The target was an inhibitor I9 domain-containing protein from Longimicrobium.

Target sequence: MADPGTPSYIVVFVDGTAPDAVVDALAAEHGFTPKHVFRNALQGFAAELAPEALDAVRRHPAVKYVEHDAPARVMGE

Starting antibody Fv, numbered sequentially along each chain: VH: QVQLQQPGTELVNPGASLKMSCKTSGYTFTSHDMHWVKQTPGQGLEWIGAIDPGYGFTSYSQKFKGKATLTTDTSSSTAYMQLSSLTSEDSAVYYCARDSEYGFDYWGQGTSVTVSS VL: QIVLTQSPSSLAVSVGEKVTLSCKSSQSLLEPYSKRNLLAWYQQKSGRSPKLLLHWASTRHSGVPDRFTGSGSGTDFTLTISSVKAEDLAVYYCQQILDNPLTFGGGTKLEIK

Predicted complex (target, then binder):
């Protein structure tokens, strides 16, 4: 479990990425548990990421960008 | 035990709108997207779209944009699909189905919609 | 969109016979990062919802009997039932989960003589 106040992020992968395989590898290596894996409207995941994990995720070749996780909203395609 | 519960039948008038439910239990509702699928004898199984219940992201098949609207209520672990401006072509069985990396691993029993002529 | 073409559209066989059902995709379903073919097979019995049989083209879903096997890669996929039982009477659908819109094949109706 991350420390209190660990920020949550939405991590978006480059197009064509298999999100489950990449998320599983990153989670195992950096000790986080994804809150959700996105397969449909976009490819990626949401998770609380400590600074070390965030740095590793940002550098991963499959990662297109990372944003702070905001309150949920309805989004189109 | 994962369950997706749908009402069995809906009889509706042409031109009306219908909002149907898919009540879930046996898993964390926000951990999986929900898909909706239309089944007719002539078109088989057609993917309508998907909704991410935690973040509200949606994706629709182009054919169903403007026809279907997907929403969720996380407090009741229920997904909804609204069909607008109903015609006889909307008469079908509609399934909700849970997303997984394997495909749709759990399905509701389907709602049979009949639009009176 | 990715088009899946299933053949035959229907067939009738006797209990104990081997059947082979085809699903052909308009483009490769091999996902390059995971090396998985993102194709699922479903069984739908009359009056019931579809049931996931196989995922990743060839992996049996939990509880699915081993007489059901899947094969193929890229664009050509096969579901084989090694010795058909009466309970296998159903329509079988393939589905691709590689790219939106997600699409299904037209189905193969298996009847028992």
């Amino acid at each position: 479990m991350a420390d209190p106040g660990t920020p949550s992020y939405i991590v978006v992968f480059v197009d064509g990425t298999a999100p489950d395989a990449v998320v599983d590898a990153l989670a195992a290596e950096h000790g986080f548990t994804p809150k959700h894996v996105f397969r449909n409207a976009l490819q990626g995941f949401a998770a609380e990421l400590a600074p070390e994990a965030l740095d590793a995720v940002r550098r991963h070749p499959a990662v297109k960008y990372v944003e702070h996780d905001a309150p949920a909203r309805v989004m189109g395609e | 035990q994962v369950q997706l519960q749908q009402p069995g039948t809906e009889l509706v008038n042409p031109g009306a709108s219908l909002k149907m439910s898919c009540k879930t239990s046996g898993y964390t509702f926000t951990s999986h997207d929900m898909h909706w699928v239309k089944q007719t004898p002539g078109q088989g199984l057609e993917w309508i779209g998907a909704i991410d219940p935690g973040y509200g992201f949606t994706s629709y098949s182009q054919k169903f944009k403007g026809k279907a609207t997907l929403t969720t209520d996380t407090s009741s672990s229920t997904a909804y699909m609204q069909l607008s401006s109903l015609t006889s072509e909307d008469s079908a069985v509609y399934y909700c189905a849970r997303d997984s990396e394997y495909g749709f691993d759990y399905w509701g029993q389907g709602t049979s919609v009949t639009v009176s002529s | 969109q990715i088009v899946l073409t299933q053949s035959p559209s229907s067939l009738a066989v006797s209990v104990g016979e081997k059947v082979t059902l085809s699903c052909k995709s308009s483009q490769s379903l091999l996902e390059p990062y995971s090396k998985r073919n993102l194709l699922a097979w479903y069984q739908q019995k009359s009056g019931r919802s579809p049931k996931l049989l196989l995922h990743w083209a060839s992996t049996r879903h939990s509880g699915v009997p081993d007489r059901f096997t899947g094969s193929g890669s890229g664009t050509d996929f096969t579901l084989t039932i090694s010795s058909v039982k009466a309970e296998d009477l159903a329509v079988y659908y393939c589905q691709q989960i590689l790219d939106n819109p997600l699409t299904f094949g037209g189905g193969t109706k298996l009847e028992i003589k």

All structures and outcomes here were computed, and none rests on a binding measurement.

The first round, VH G54L+F104L, was computed to be favorable and became the running best. In CDR-H2, VH Gly54 had made no stable contact, whereas leucine reached target Lys35, plausibly using its aliphatic stem as a nonpolar surface. VH position 104 stayed clear of the target with either residue, although an indirect contribution could not be excluded.

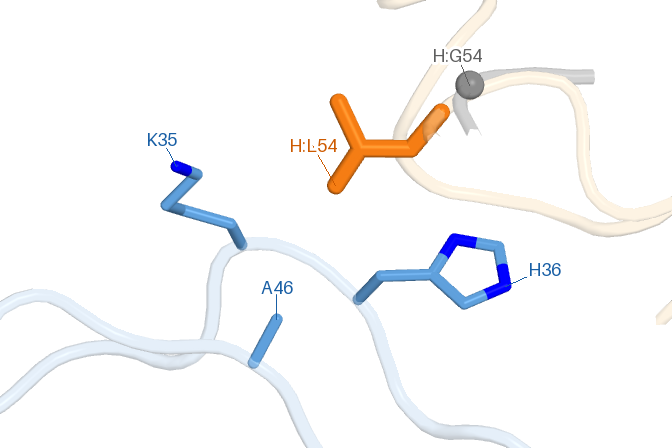
VH G54L is shown with target Lys35, His36 and Ala46, with the old side chain gray, the new one orange and target residues blue. Each close-up shows one of several predicted models, with close polar atoms joined by dashes; some don't hold up in repeat predictions, and the text doesn't count them.

VH Y55W+VL L102I ranked lower than the running best. VH Tyr55 had lain against target Ile10, Phe38, Ala46 and Asp69 and hydrogen-bonded to Asp69. Tryptophan lost that bond and the Ala46 contact, suggesting that the site suited a smaller ring tipped with a hydroxyl. VL Ile102 only grazed target Asn40, and VH Leu54 left Lys35.

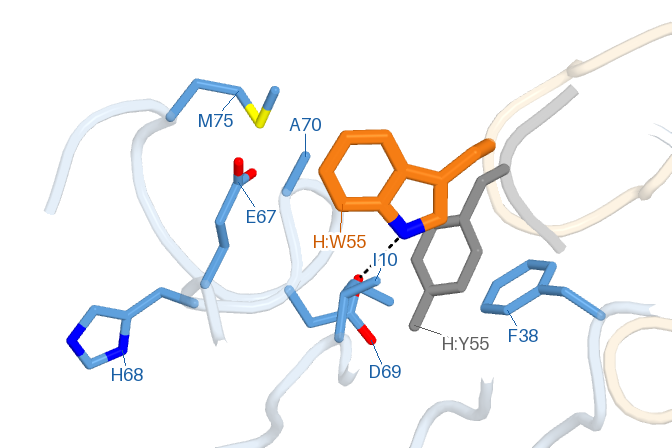
VH Y55W is shown with nearby target residues, including Ile10, Phe38 and Asp69.

Round 3, VH F57M+S100A, was computed to be unfavorable. Methionine kept the contacts of VH Phe57 with target Phe38 and Leu42, but a flexible chain may have covered them less well than a flat ring. VH Ala100 lost the serine's marginal contact with target Arg39. Elsewhere, VH His35 gained a hydrogen bond to target Asn40, while VH Thr30 and VH Asp33 lost theirs to His36.

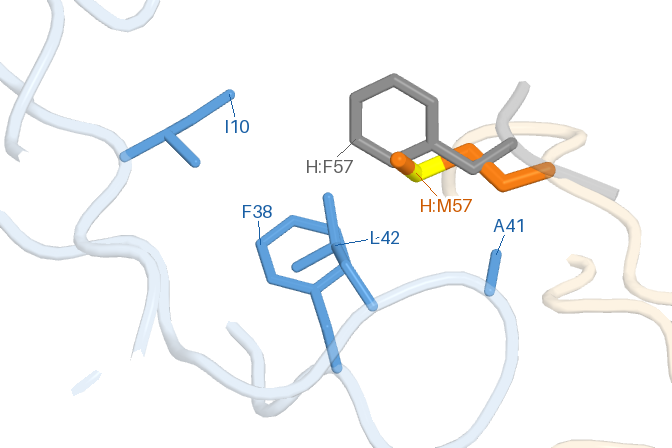
VH F57M is shown with target Ile10, Phe38, Ala41 and Leu42.

VH S31N+VL E31G left the ranking essentially unchanged and was not retained. VH position 31 remained peripheral, with serine brushing target Lys35 and His36 and asparagine only His36. Glycine removed the contact of VL Glu31 with target Ala18, while VL Tyr33 traded target Ala21 for Thr17 and Ala62, perhaps compensating.

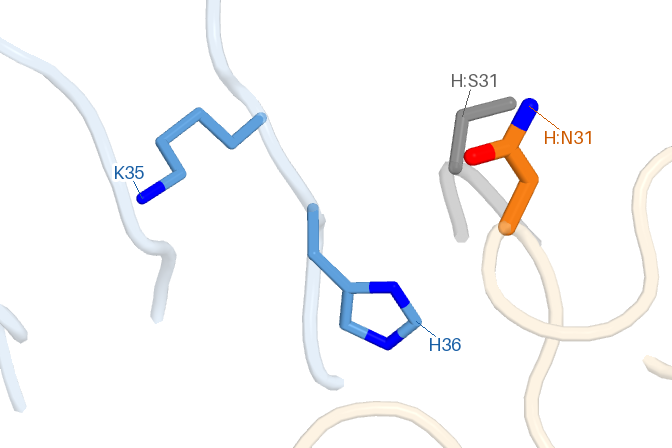
VH S31N is shown with target Lys35 and His36.

In round 5, VH D52T+VL S34L ranked lower. Threonine sat against target His36 and Phe38 as VH Asp52 had, but lacked the carboxylate that had hydrogen-bonded to His36 in the starting design. VL Leu34 made firmer contact with target Ala21 than serine had, while VL Tyr33 lost Val22. The contacts did not clearly identify the cause.

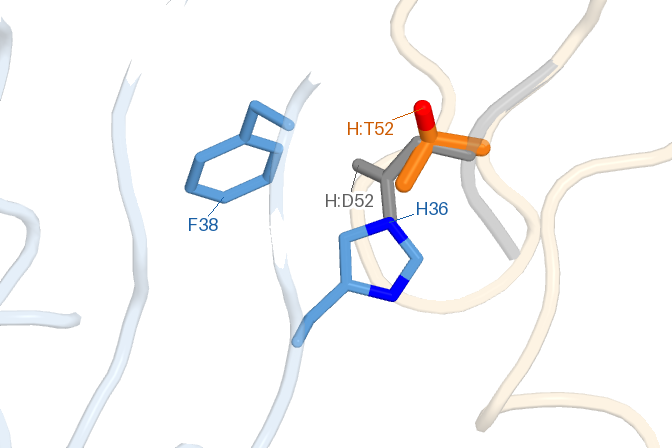
VH D52T is shown with target His36 and Phe38.

VL D99L+L102F was computed to be favorable and was carried forward. Neither of these CDR-L3 positions had engaged the target consistently. VL Leu99 now rested against target Asp15 and Gly16, where an aspartate might have been repelled, and VL Phe102 met Asn40, which also gained a hydrogen bond from VH His35. Broader coverage of these target loops presumably outweighed the hydrogen bonds that VH Thr30 and VH Asp33 lost to His36.

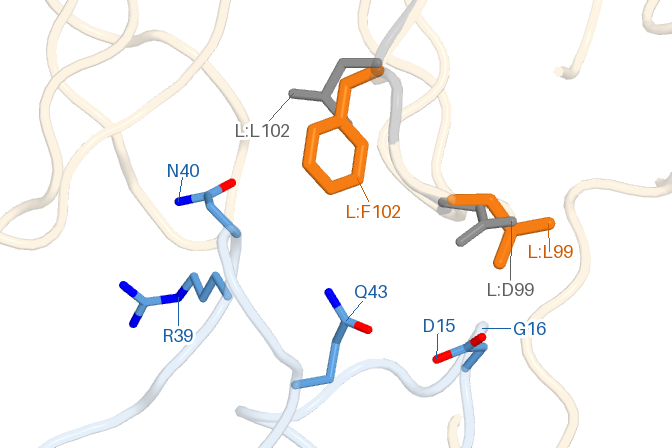
VL D99L+L102F is shown with target Asp15, Gly16, Arg39, Asn40 and Gln43, with the old binder superposed on the new pose.

Round 7, VL S34L+L38I, ranked higher and became the running best. In CDR-L1, VL Leu34 settled against the methyl group of target Ala18, which serine had only skimmed, while VL position 38 lost its faint contact there. VH Asp33 gained a hydrogen bond to the target Asn40 backbone, and VH Phe57 reached Ile10. VH Asp99 lost its salt bridge with target Arg39, but VH Glu101 no longer lay near the like-charged Asp20. The result hinted that VH D52T had been the liability in round 5, although the backgrounds differed.

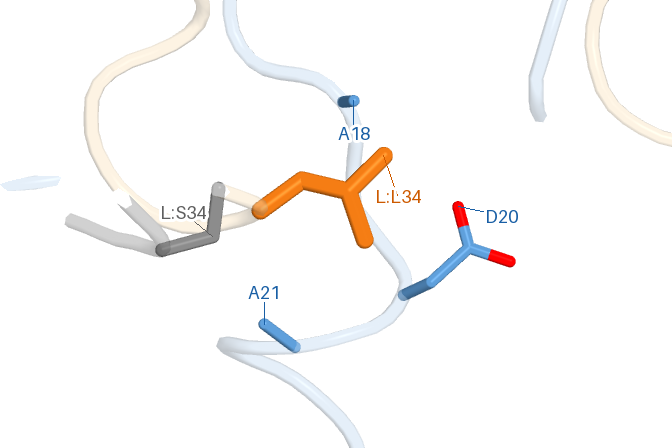
VL S34L is shown with target Ala18, Asp20 and Ala21.

VL L34D+F102D was computed to be strongly unfavorable. VL Asp34 contacted target Ala21 instead of Ala18, bringing negative charge to a helix that already carried Asp20, and VH Tyr102 lost its hydrogen bond to that residue. VL Asp102 replaced the ring's contact with target Asn40 by a hydrogen bond, which probably did not repay the cost of desolvating a carboxylate.

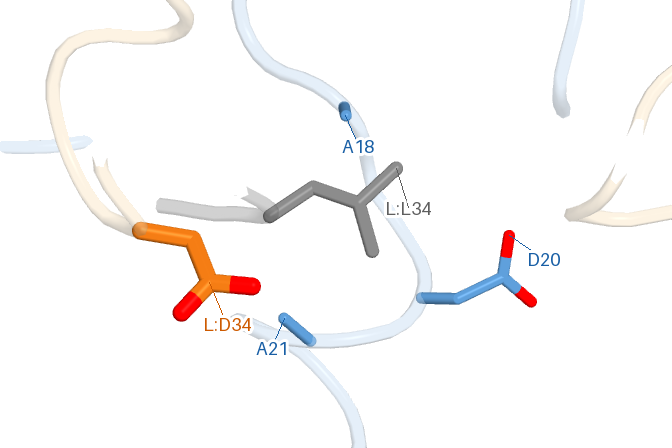
VL L34D is shown with target Ala18, Asp20 and Ala21.

The next pair, VH T30V+F57D, ranked far lower. VH position 30 stayed at the fringe of target His36. VH Asp57 hydrogen-bonded to the target Ala41 backbone but abandoned the hydrophobic patch of Ile10, Phe38 and Leu42, the likelier source of the penalty. The pose shifted, VH Asp33 and VH His35 lost hydrogen bonds to target Asn40, and VH Glu101 approached Asp20 and Asp24.

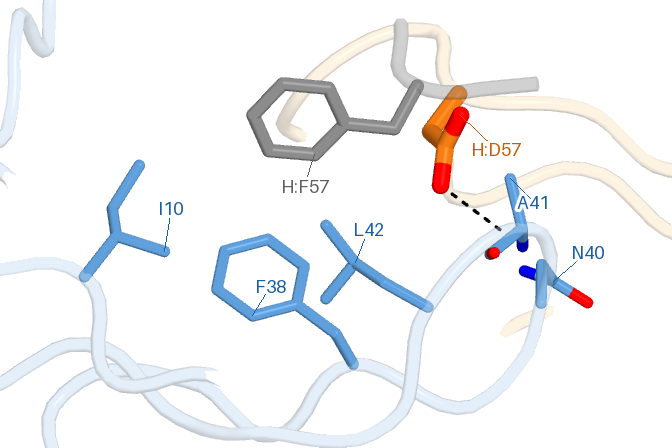
VH F57D is shown with target Ile10, Phe38, Asn40, Ala41 and Leu42.

VH L54V+T58F, in round 10, also ranked much lower. The local contacts explained little: valine touched target His36 as VH Leu54 had, and VH position 58 still only brushed Ala41. Farther away, VH Asp33 lost its bond to the target Asn40 backbone, VH Tyr102 left Ala18, and VH Glu101 neared Asp20. The salt bridge between VH Asp99 and target Arg39 returned without rescuing the design.

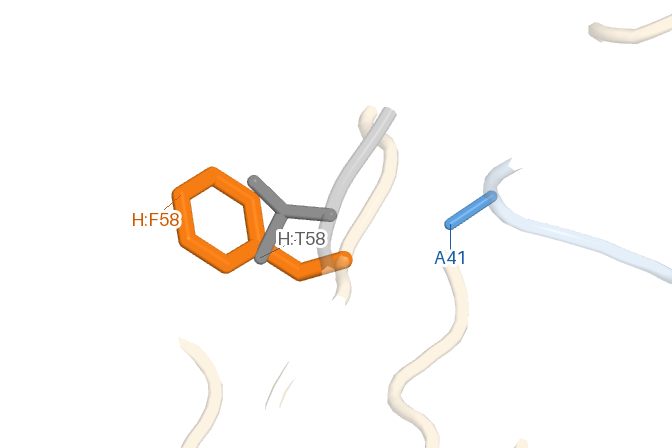
VH T58F is shown with target Ala41.

VH D52G+VL F102E was computed to be highly unfavorable. The variant could not be placed reliably on the target, so its contacts were unknown. Glycine removed the VH Asp52 side chain, which had hydrogen-bonded to target His36 and touched Phe38, and glutamate put a charge where VL Phe102 had covered Asn40. Either change could have been responsible.

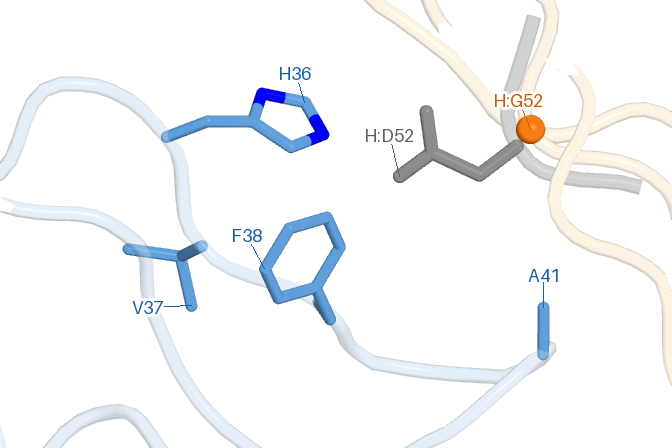
VH D52G is shown with target His36, Val37, Phe38 and Ala41, with the variant superposed on the earlier design's pose.

Round 12 tested VL L98T+F102L, which ranked far below the running best. VL Thr98 kept the leucine's contact with target Gly16 and added a backbone hydrogen bond to Gln43. VL Leu102, however, scarcely reached target Asn40, consistent with a need for the larger ring. VH Phe57 also lost target Ile10, and VH Tyr102 lost Ala18 and Asp20, which VH Glu101 again approached.

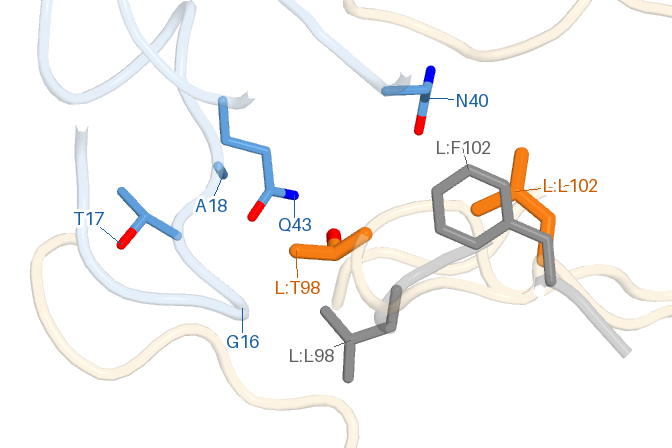
VL L98T+F102L is shown with target Gly16, Thr17, Ala18, Asn40 and Gln43.

The computed effect of VH F57R+VL F102L was strongly unfavorable, and no reliable pose emerged. The pair removed the rings that had covered the target's Ile10, Phe38 and Leu42 patch and its Asn40. A charged arginine would be expected to suit that patch poorly, but the VL change had also featured in the preceding decline.

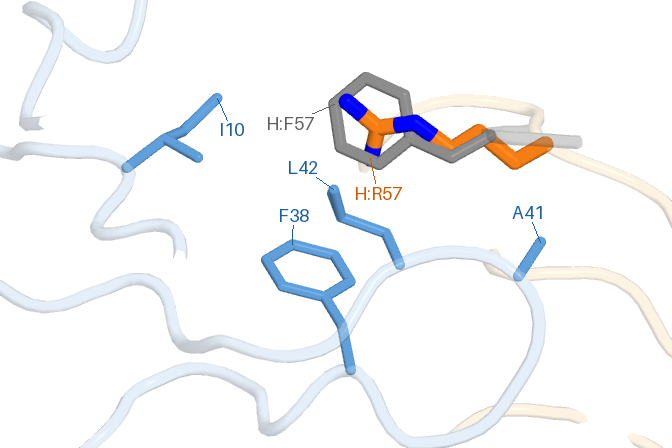
VH F57R is shown with target Ile10, Phe38, Ala41 and Leu42.

VH S59I+Y102P ranked much lower. VH Ile59 touched target Asn40 and Ala41 but had no hydroxyl to maintain the serine's hydrogen bond to the Asn40 backbone. In CDR-H3, VH Tyr102 had spanned target Ala18 and Arg39 while hydrogen-bonding to Asp20. Proline made no lasting contact and may have reshaped the loop, as VH Glu101 came up against Asp20.

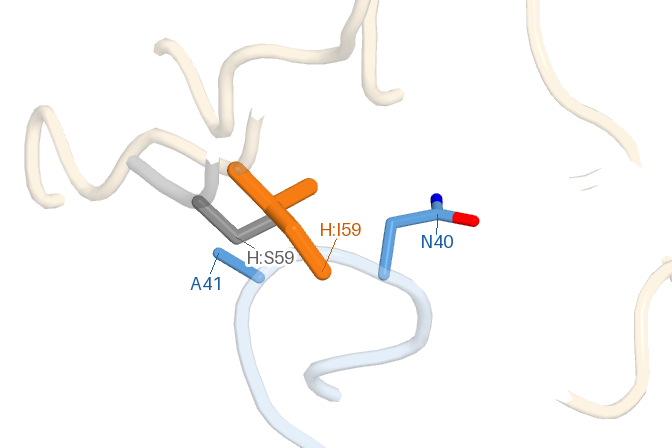
VH S59I is shown with target Asn40 and Ala41.

In round 15, VH F57I+Y102R was computed to be unfavorable. VH Ile57 retained target Phe38 and Leu42 and added Ala41, but fell short of Ile10. VH Arg102 formed no stable contact, despite the opposite charge offered by target Asp20, and VH His35 lost its bond to Asn40. The milder decline than with aspartate or arginine at VH position 57 was consistent with a preference for nonpolar residues, although the accompanying changes differed.

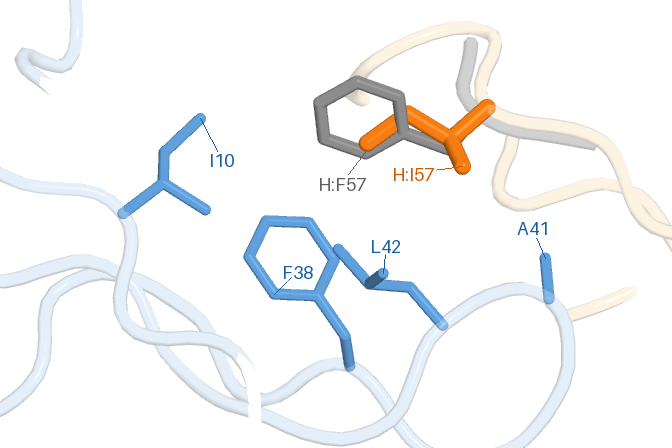
VH F57I is shown with target Ile10, Phe38, Ala41 and Leu42.

The best design overall came from round 7 and carried VH G54L+F104L and VL S34L+L38I+D99L+L102F. It ranked far above the start, with a confidently predicted interface.

Final sequence: VH: QVQLQQPGTELVNPGASLKMSCKTSGYTFTSHDMHWVKQTPGQGLEWIGAIDPLYGFTSYSQKFKGKATLTTDTSSSTAYMQLSSLTSEDSAVYYCARDSEYGLDYWGQGTSVTVSS VL: QIVLTQSPSSLAVSVGEKVTLSCKSSQSLLEPYLKRNILAWYQQKSGRSPKLLLHWASTRHSGVPDRFTGSGSGTDFTLTISSVKAEDLAVYYCQQILLNPFTFGGGTKLEIK

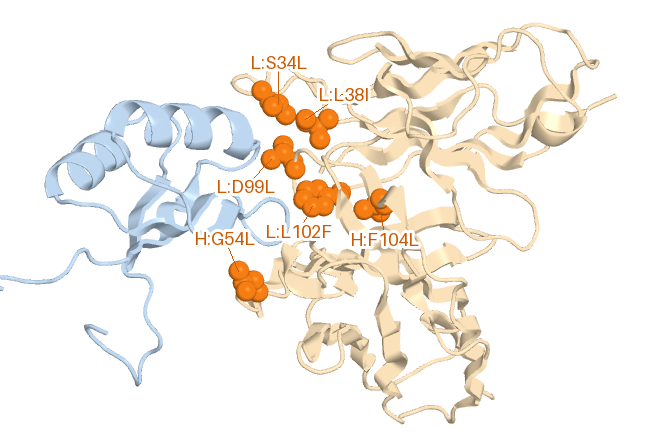
The final complex is shown with the target pale blue, the binder pale orange and side chains differing from the start as orange spheres.

Because changes were always paired, individual preferences remained inferences. The predictions favored aromatic VH Tyr55 and VH Phe57 over target Ile10 and Phe38, with the tyrosine hydroxyl available to Asp69, and VH Asp52 and VH Leu54 at His36. Target Asn40 was best served by hydrogen bonds from VH Asp33, VH His35, VH Ser59 and VH Asp99, together with the ring of VL Phe102. Along the target stretch from Asp15 to Asp20, they favored leucines at VL positions 34, 98 and 99, and a tyrosine at VH position 102 able to bond to Asp20. They disfavored designs with charges at VH position 57 or VL positions 34 and 102, substitutes for the interface aromatics, or poses that brought VH Glu101 close to target Asp20.